The target is the FAD assembly factor SdhE from Gammaproteobacteria: MDEEHKRMRWASRRGMLELDLILEPFVRLHYAQLDEQGRSRYRELMTCQDQELFDWFLRKRVPDNAEHAYMVRTILSARRAEDTPP

The starting design is a helical minibinder of 66 residues: SRREFERAIRELRRWGRRQPSEEVRRKAEEALRRIGALAAGGMSHDTAALRLETMLRLLKELARRQ

Predicted complex (target, then binder):
Amino acid sequence: MDEEHKRMRWASRRGMLELDLILEPFVRLHYAQLDEQGRSRYRELMTCQDQELFDWFLRKRVPDNAEHAYMVRTILSARRAEDTPP
Amino acid sequence: SRREFERAIRELRRWGRRQPSEEVRRKAEEALRRIGALAAGGMSHDTAALRLETMLRLLKELARRQ
């Protein structure tokens, strides 16, 4: 695992367990497969405050920033795919 | 309310103790500790109950992936 991936695993551990339960699996399973633009979007999303992330992921509010909105949708879509049994 | 909070605690604790995954059991215990501390520090019981219910739902999803 490269340095950037390690940094993002650290950044994905938030102060709220709800967020950890969503973000930790995503960064573990999907971050390395993102292209450079995807990794940049994830990195920028991790600079947001816990309350903003909570609103977007858990209260289903849509981010005003289109790059954040895209990344939130990507994370939630990957999570739904993981939840679907074969 | 306090009754909803106490029920949420009991449900999460009971469910968590039955889980075969150590990771899931550990996270359930952490949820109980953190919300309990926040409630003792002034978080309303309504807010604490909602957070425990949310954490239980997310933990059940984690357990399904094990």

The site on SdhE combines a hydrophobic patch, formed by Leu17, Leu21 and Ile22, with the acidic Glu18 in its midst. Target Phe54, Leu58 and Arg59 form one flank, and the charged Arg79, Glu82 and Asp83 form another. The starting binder engages mainly through its third helix: Met55, Leu58 and Leu59 cover the patch, Arg51 pairs with target Glu18, and Glu61, Arg64 and Arg65 meet the charged flank. Both chains have a Leu58, and every substitution is in the binder. All structures and outcomes here are computed, not measured.

## Mutant 1

With p.Lys27Phe + p.Met55Arg, predicted binding falls far below that of the starting design. Binder Lys27 originally rests against target Leu21, and Met55 against target Leu17 and Glu18, but the mutant cannot be placed reliably. Arginine may be too polar for a position beside leucine, even with an acid nearby.

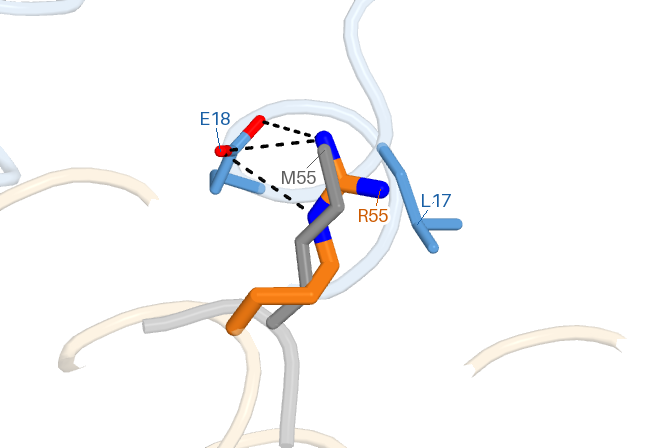
Binder p.Met55Arg beside target Leu17 and Glu18, with the old side chain gray, the new one orange and target residues blue. Here and below, any dashes link polar atoms that lie close in one sampled model; some don't hold up in repeat predictions, and the text doesn't count them.

## Mutant 2

The binder carrying p.Arg51Tyr + p.Leu58Lys is predicted to underperform the start severely. No dependable binding mode emerges. Tyrosine cannot reproduce the salt bridge to target Glu18, and lysine brings charge to where leucine lay against target Glu18 and Leu21. Either change could be responsible.

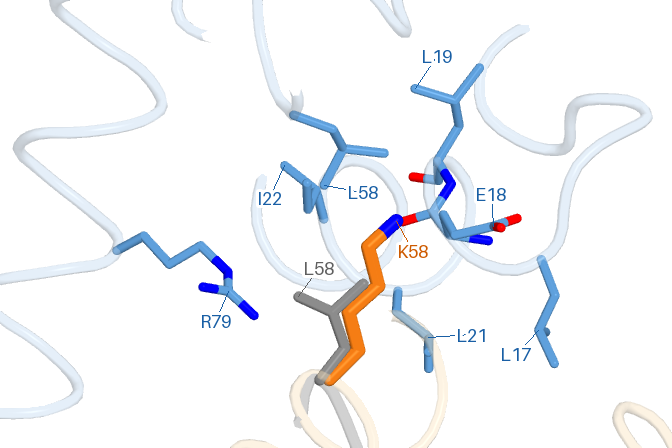
Binder p.Leu58Lys, superimposed on the earlier pose, near target Glu18, Leu21 and Ile22.

## Mutant 3

For p.Leu58Trp + p.Arg65Asn, the computed verdict is a large impairment. The mutant's position on the target is uncertain. Tryptophan may be too bulky for the space by target Glu18 and Leu21, while asparagine lacks the charge that paired binder Arg65 with target Glu82 and Asp83.

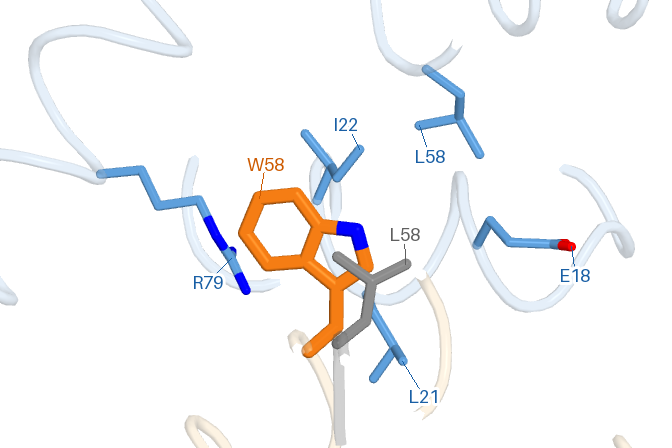
Binder p.Leu58Trp with target Glu18, Leu21 and Ile22.

## Mutant 4

Introducing p.Arg34Val + p.Thr47Glu raises predicted affinity, and this mutant becomes the current lead. In the binder's second helix, Val34 gives up arginine's hydrogen bond to the backbone of target Gly15. Position 47, in the third helix, has no lasting contact before or after. Elsewhere, binder Leu58 now reaches target Ile22, while binder Glu30 approaches the like-charged target Asp20. A subtle reseating may help, but the substituted residues' own contacts do not explain the gain.

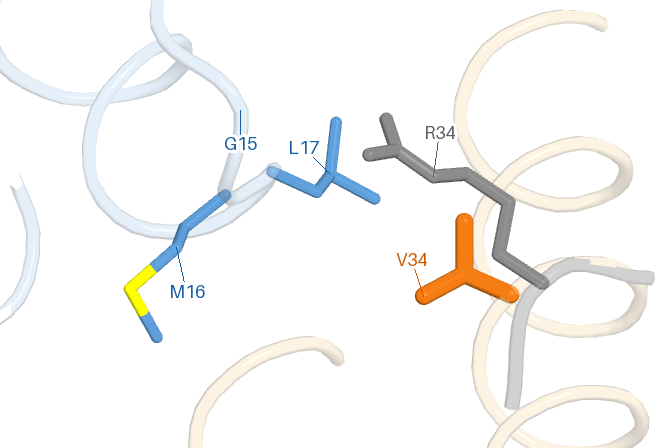
Binder p.Arg34Val with target Gly15, Met16 and Leu17.

## Mutant 5

The affinity of p.Glu30Tyr + p.Glu61Asn is estimated to be far lower than that of the current lead. Tyr30 replaces the close approach to target Asp20 with packing against target Leu17. Asn61, however, trades a salt bridge with target Arg79 for a hydrogen bond to Asp83. Binder Lys27 and Arg64 also lose their salt bridges to target Glu24 and Asp83, and binder Leu58 leaves target Ile22. These losses plausibly outweigh the added packing.

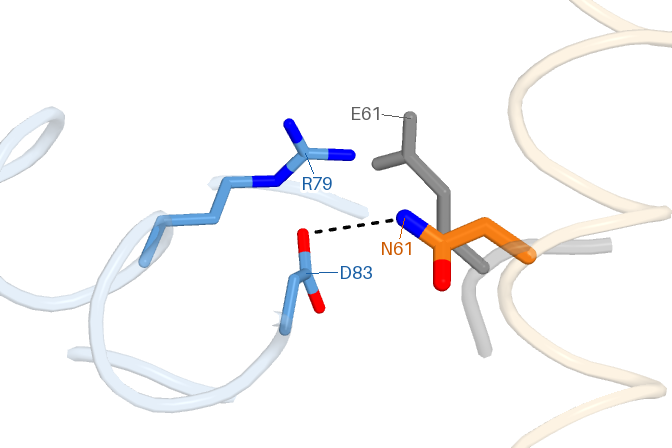
Binder p.Glu61Asn with target Arg79 and Asp83.

## Mutant 6

With p.Lys27Glu + p.Glu30Phe, modelled binding strength shrinks drastically. In the current lead, binder Lys27 pairs with target Glu24, so the reversal would set acid against acid. Removing the charge near target Asp20 apparently does not compensate, although there is no trustworthy complex in which to check.

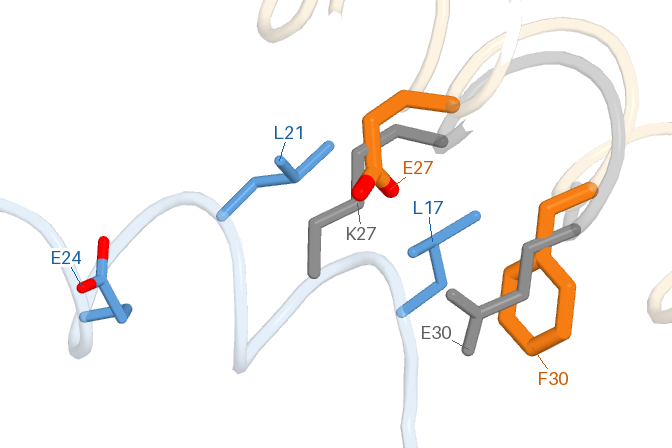
Binder p.Lys27Glu + p.Glu30Phe with target Leu17, Leu21 and Glu24.

## Mutant 7

The p.Arg51Leu + p.Leu58Ile binder is expected to trail the current lead by a wide margin. Its placement is unresolved. Binder Arg51 normally lies against target Phe54 while pairing with Glu18, and leucine offers only the nonpolar half of that chemistry. Isoleucine at 58 preserves size but branches nearer the backbone, which may spoil the fit against target Glu18, Leu21 and Ile22.

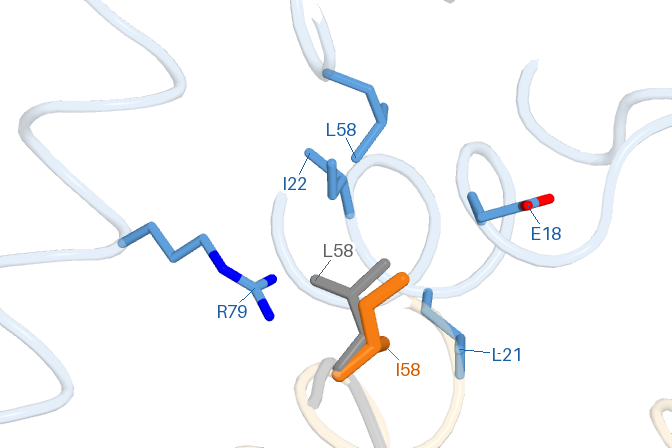
Binder p.Leu58Ile, overlaid on the earlier pose, near target Glu18, Leu21 and Ile22.

## Mutant 8

The prediction for p.Lys27Arg + p.Glu61Arg is an impairment. Arg27 keeps its charge yet loses the bridge to target Glu24, only grazing Leu17, Asp20 and Leu21. Binder Arg61 pairs with target Asp83 and hydrogen-bonds to the backbone of target Arg79, but also lies against that residue's positive side chain. This repulsion may contribute, as may the withdrawal of binder Leu58 from target Ile22.

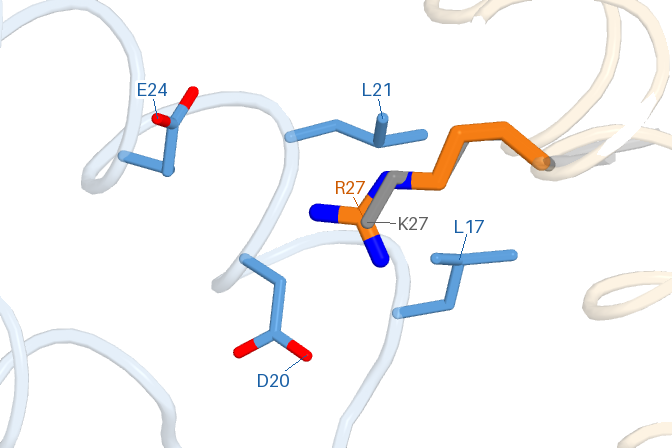
Binder p.Lys27Arg with target Leu17, Asp20, Leu21 and Glu24.

## Mutant 9

Introducing p.Glu61Trp + p.Arg65Ala lowers computed affinity. Trp61 spreads over target Pro25, Arg79 and Asp83, hydrogen-bonding to Asp83 and the Arg79 backbone, while Ala65 makes no persistent contact. The salt bridges from these positions to target Arg79, Glu82 and Asp83 are gone. On so charged a surface, aromatic packing seems a poor exchange for ion pairs.

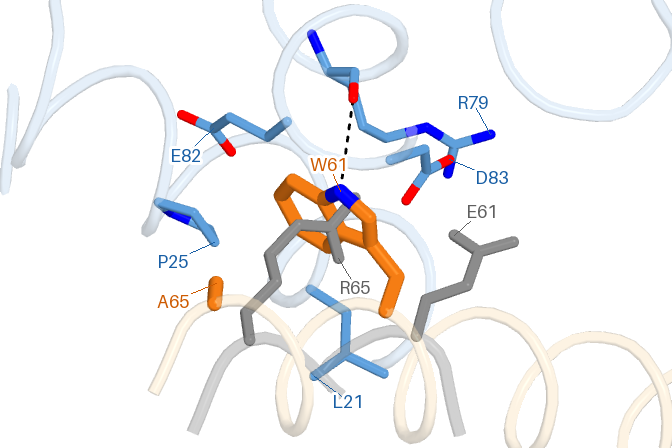
Binder p.Glu61Trp + p.Arg65Ala with target Pro25, Arg79, Glu82 and Asp83.

## Mutant 10

For p.Ala31Leu + p.Arg51Tyr, estimated affinity is much lower than the current lead's. The model settles on no credible arrangement. Tyrosine might suit target Phe54, but it cannot balance the charge of Glu18 as arginine does. Leucine also adds bulk where binder Ala31 only brushed target Leu17.

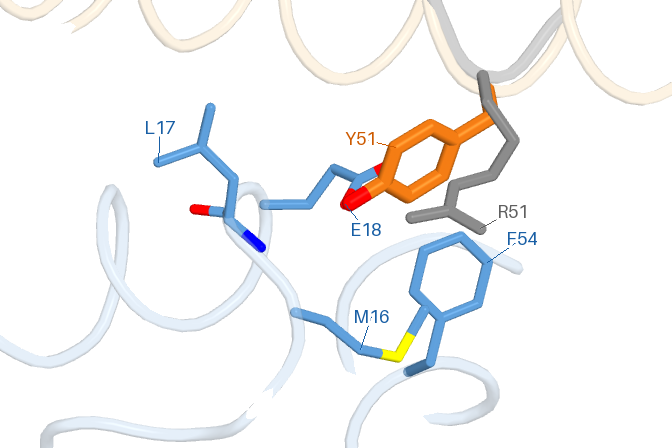
Binder p.Arg51Tyr, superimposed on the earlier pose, near target Glu18 and Phe54.

## Mutant 11

With p.Ile9Ala + p.Met55Phe, predicted binding weakens. Binder Met55 sat against target Glu18, whereas Phe55 contacts target Leu17 and Leu21. Binder Val34 gains contact with target Leu17, but Lys27 loses its bridge to target Glu24. The ring may shift how the binder sits. Position 9, in the first helix, has no stable target contact either way, though shortening it could loosen the binder's own fold.

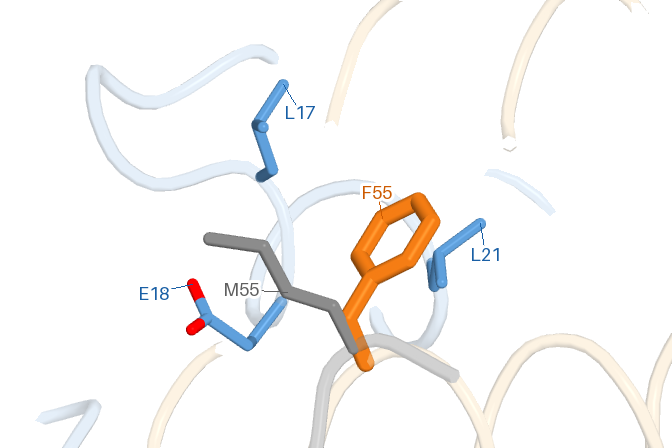
Binder p.Met55Phe with target Leu17, Glu18 and Leu21.

## Mutant 12

The binder bearing p.Arg51Lys + p.Thr54His is computed to fall far short of the current lead. No reliable interface is found. Lysine retains the positive charge but lacks the flat guanidinium group that may let arginine serve target Glu18 and Phe54 together. Alternatively, histidine may crowd target Leu58, against which binder Thr54 rests.

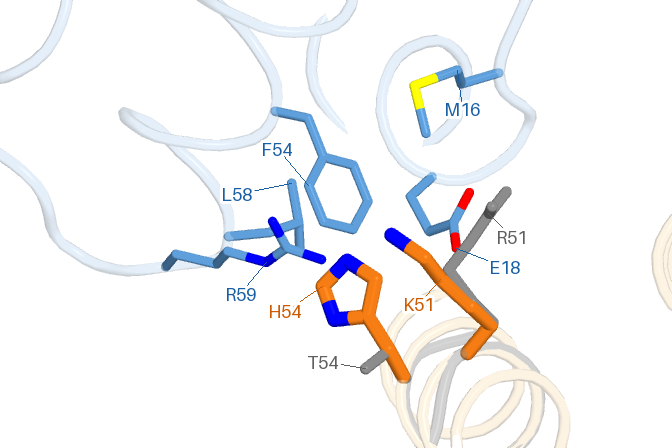
Binder p.Arg51Lys + p.Thr54His, overlaid on the earlier pose, near target Glu18, Phe54 and Leu58.

## Mutant 13

For p.Ala31Glu + p.Leu58Val, a severe impairment is predicted. The bound geometry is uncertain. Valine may be too short to span target Glu18, Leu21 and Ile22 as leucine does, and glutamate at 31 would put a charge beside the nonpolar target Leu17.

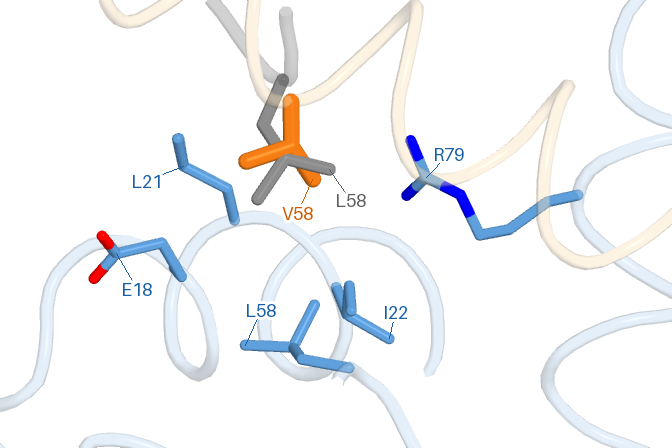
Binder p.Leu58Val with target Glu18, Leu21 and Ile22.

## Mutant 14

Introducing p.Arg51His + p.Met55Arg sharply lowers expected affinity. Both original residues contact target Glu18, and the mutant has no well-defined docking. Histidine, shorter and mostly neutral, is unlikely to sustain the salt bridge, and an arginine one helical turn along evidently does not rescue the design.

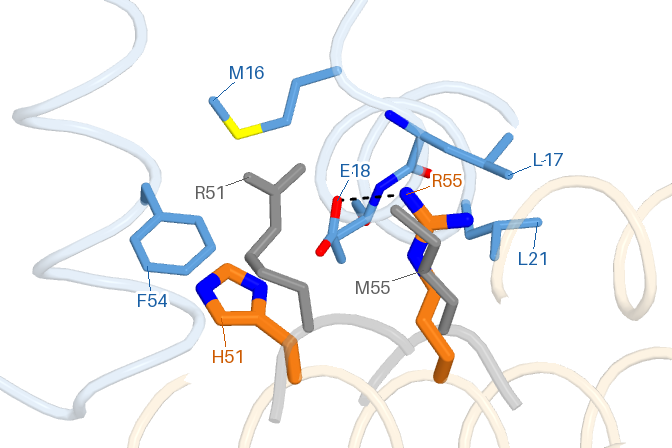
Binder p.Arg51His + p.Met55Arg with target Leu17, Glu18, Leu21 and Phe54.

## Mutant 15

The affinity of p.Arg51Pro + p.Leu58Phe is estimated to lie far below the current lead's. No convincing complex results. Proline removes the partner of target Glu18 and Phe54 and probably distorts the third helix. Phenylalanine's rigid ring may also fit poorly where leucine met target Leu21 and Ile22.

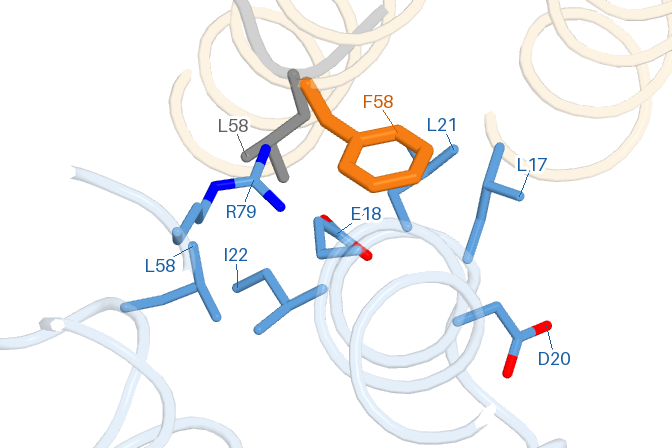
Binder p.Leu58Phe, superimposed on the earlier pose, near target Glu18, Leu21 and Ile22.

## Mutant 16

With p.Lys27Arg + p.Arg51Ile, computed binding strength drops steeply. The new contacts cannot be assigned with confidence. Isoleucine cannot form a salt bridge to target Glu18, and mutant 8 suggests that arginine at 27 need not preserve lysine's pairing with target Glu24.

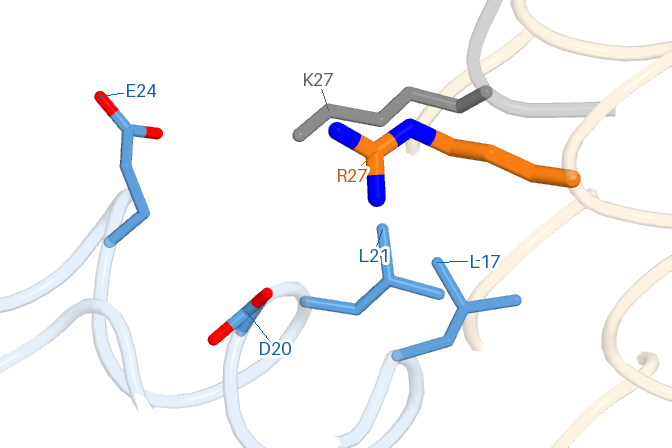
Binder p.Lys27Arg near target Leu17, Asp20, Leu21 and Glu24.

## Mutant 17

The p.Leu50Phe + p.Leu62Lys binder is predicted to outperform the current lead and takes its place. Leu50 had no consistent contact, but Phe50 lies against target Phe54 and Arg59, whose aromatic and guanidinium groups are natural partners for a ring. Position 62 only skims target Leu21 before and after. Binder Glu30 and Val34 now meet target Leu17, and Met55 reaches target Leu21. Binder Glu30 no longer crowds target Asp20, while Lys27 loses its bridge to target Glu24. The new ring is a plausible source of the gain, though its effect is not isolated.

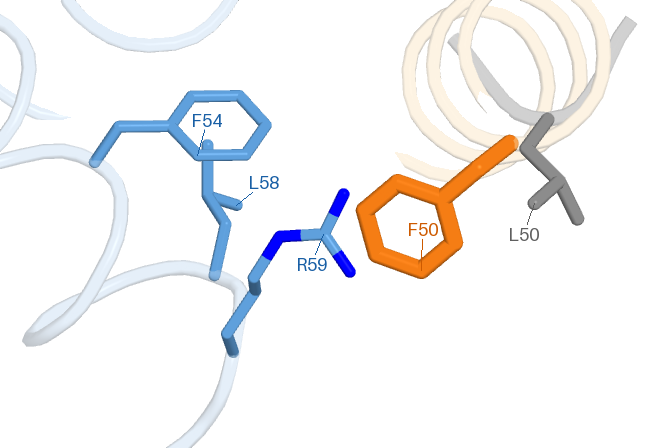
Binder p.Leu50Phe with target Phe54, Leu58 and Arg59.

## Mutant 18

For p.Val34Arg + p.Met55Leu, the prediction is an improvement, and both substitutions are kept. Leu55 holds methionine's contacts with target Leu17 and Glu18 but not Leu21. The restored Arg34 lightly touches target Gly15 and Leu17, where valine packed against Leu17. Binder Lys27, Glu30 and Thr54 also lose some packing, so contacts alone do not account for the result. Leucine's lower flexibility might reduce the cost of ordering the side chain.

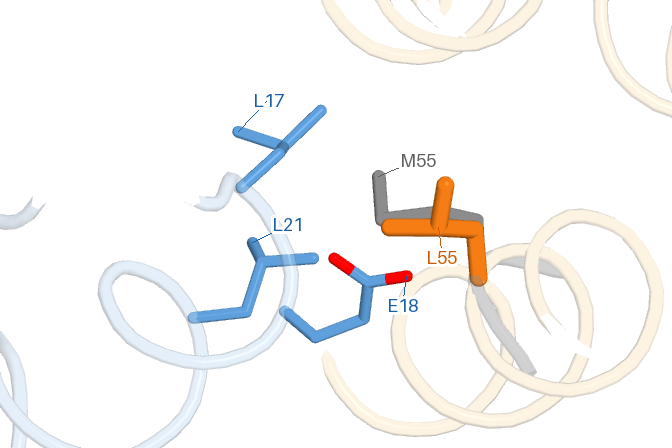
Binder p.Met55Leu with target Leu17, Glu18 and Leu21.

## What the target favors

The best design overall is mutant 18, predicted to bind far better than the start: SRREFERAIRELRRWGRRQPSEEVRRKAEEALRRIGALAAGGMSHDEAAFRLETLLRLLKEKARRQ

Its net changes are p.Thr47Glu + p.Leu50Phe + p.Met55Leu + p.Leu62Lys.

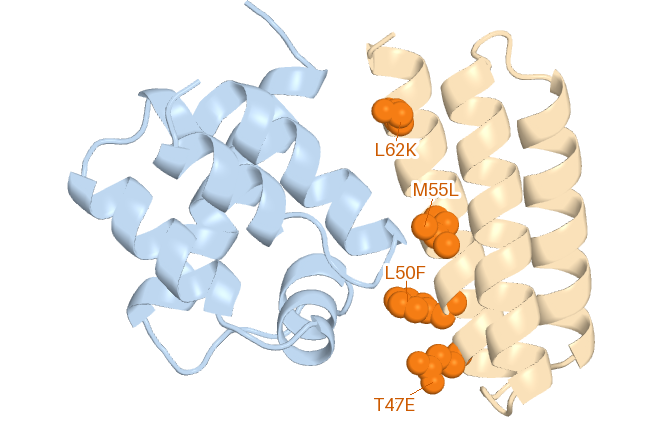
The final complex, with the target pale blue, the binder pale orange and side chains that differ from the start as orange spheres.

The predictions favor a helix that presents aliphatic side chains to the target's central patch. Binder Leu55 covers target Leu17 and Glu18, binder Leu58 spans Glu18, Leu21 and Ile22, and binder Leu59 meets Leu21. On one flank, they favor arginine at 51 for target Glu18 and Phe54, an aromatic ring at 50 for target Phe54 and Arg59, and a compact threonine at 54 against target Leu58. On the other, they favor complementary charges: glutamate at 61 for target Arg79, arginine at 64 for Asp83, and arginine at 65 for Glu82 and Asp83.

Because the substitutions come in pairs, the cautions are inferences. Every mutant that replaces binder Arg51 or Leu58 fares far worse in the predictions, even with a close relative such as lysine or isoleucine. The predictions also disfavor designs that put arginine or phenylalanine at 55, give up the original charge at 61 or 65, enlarge Ala31 or replace Lys27. At the center of this site, the shape of a side chain appears to matter along with its charge and hydrophobicity.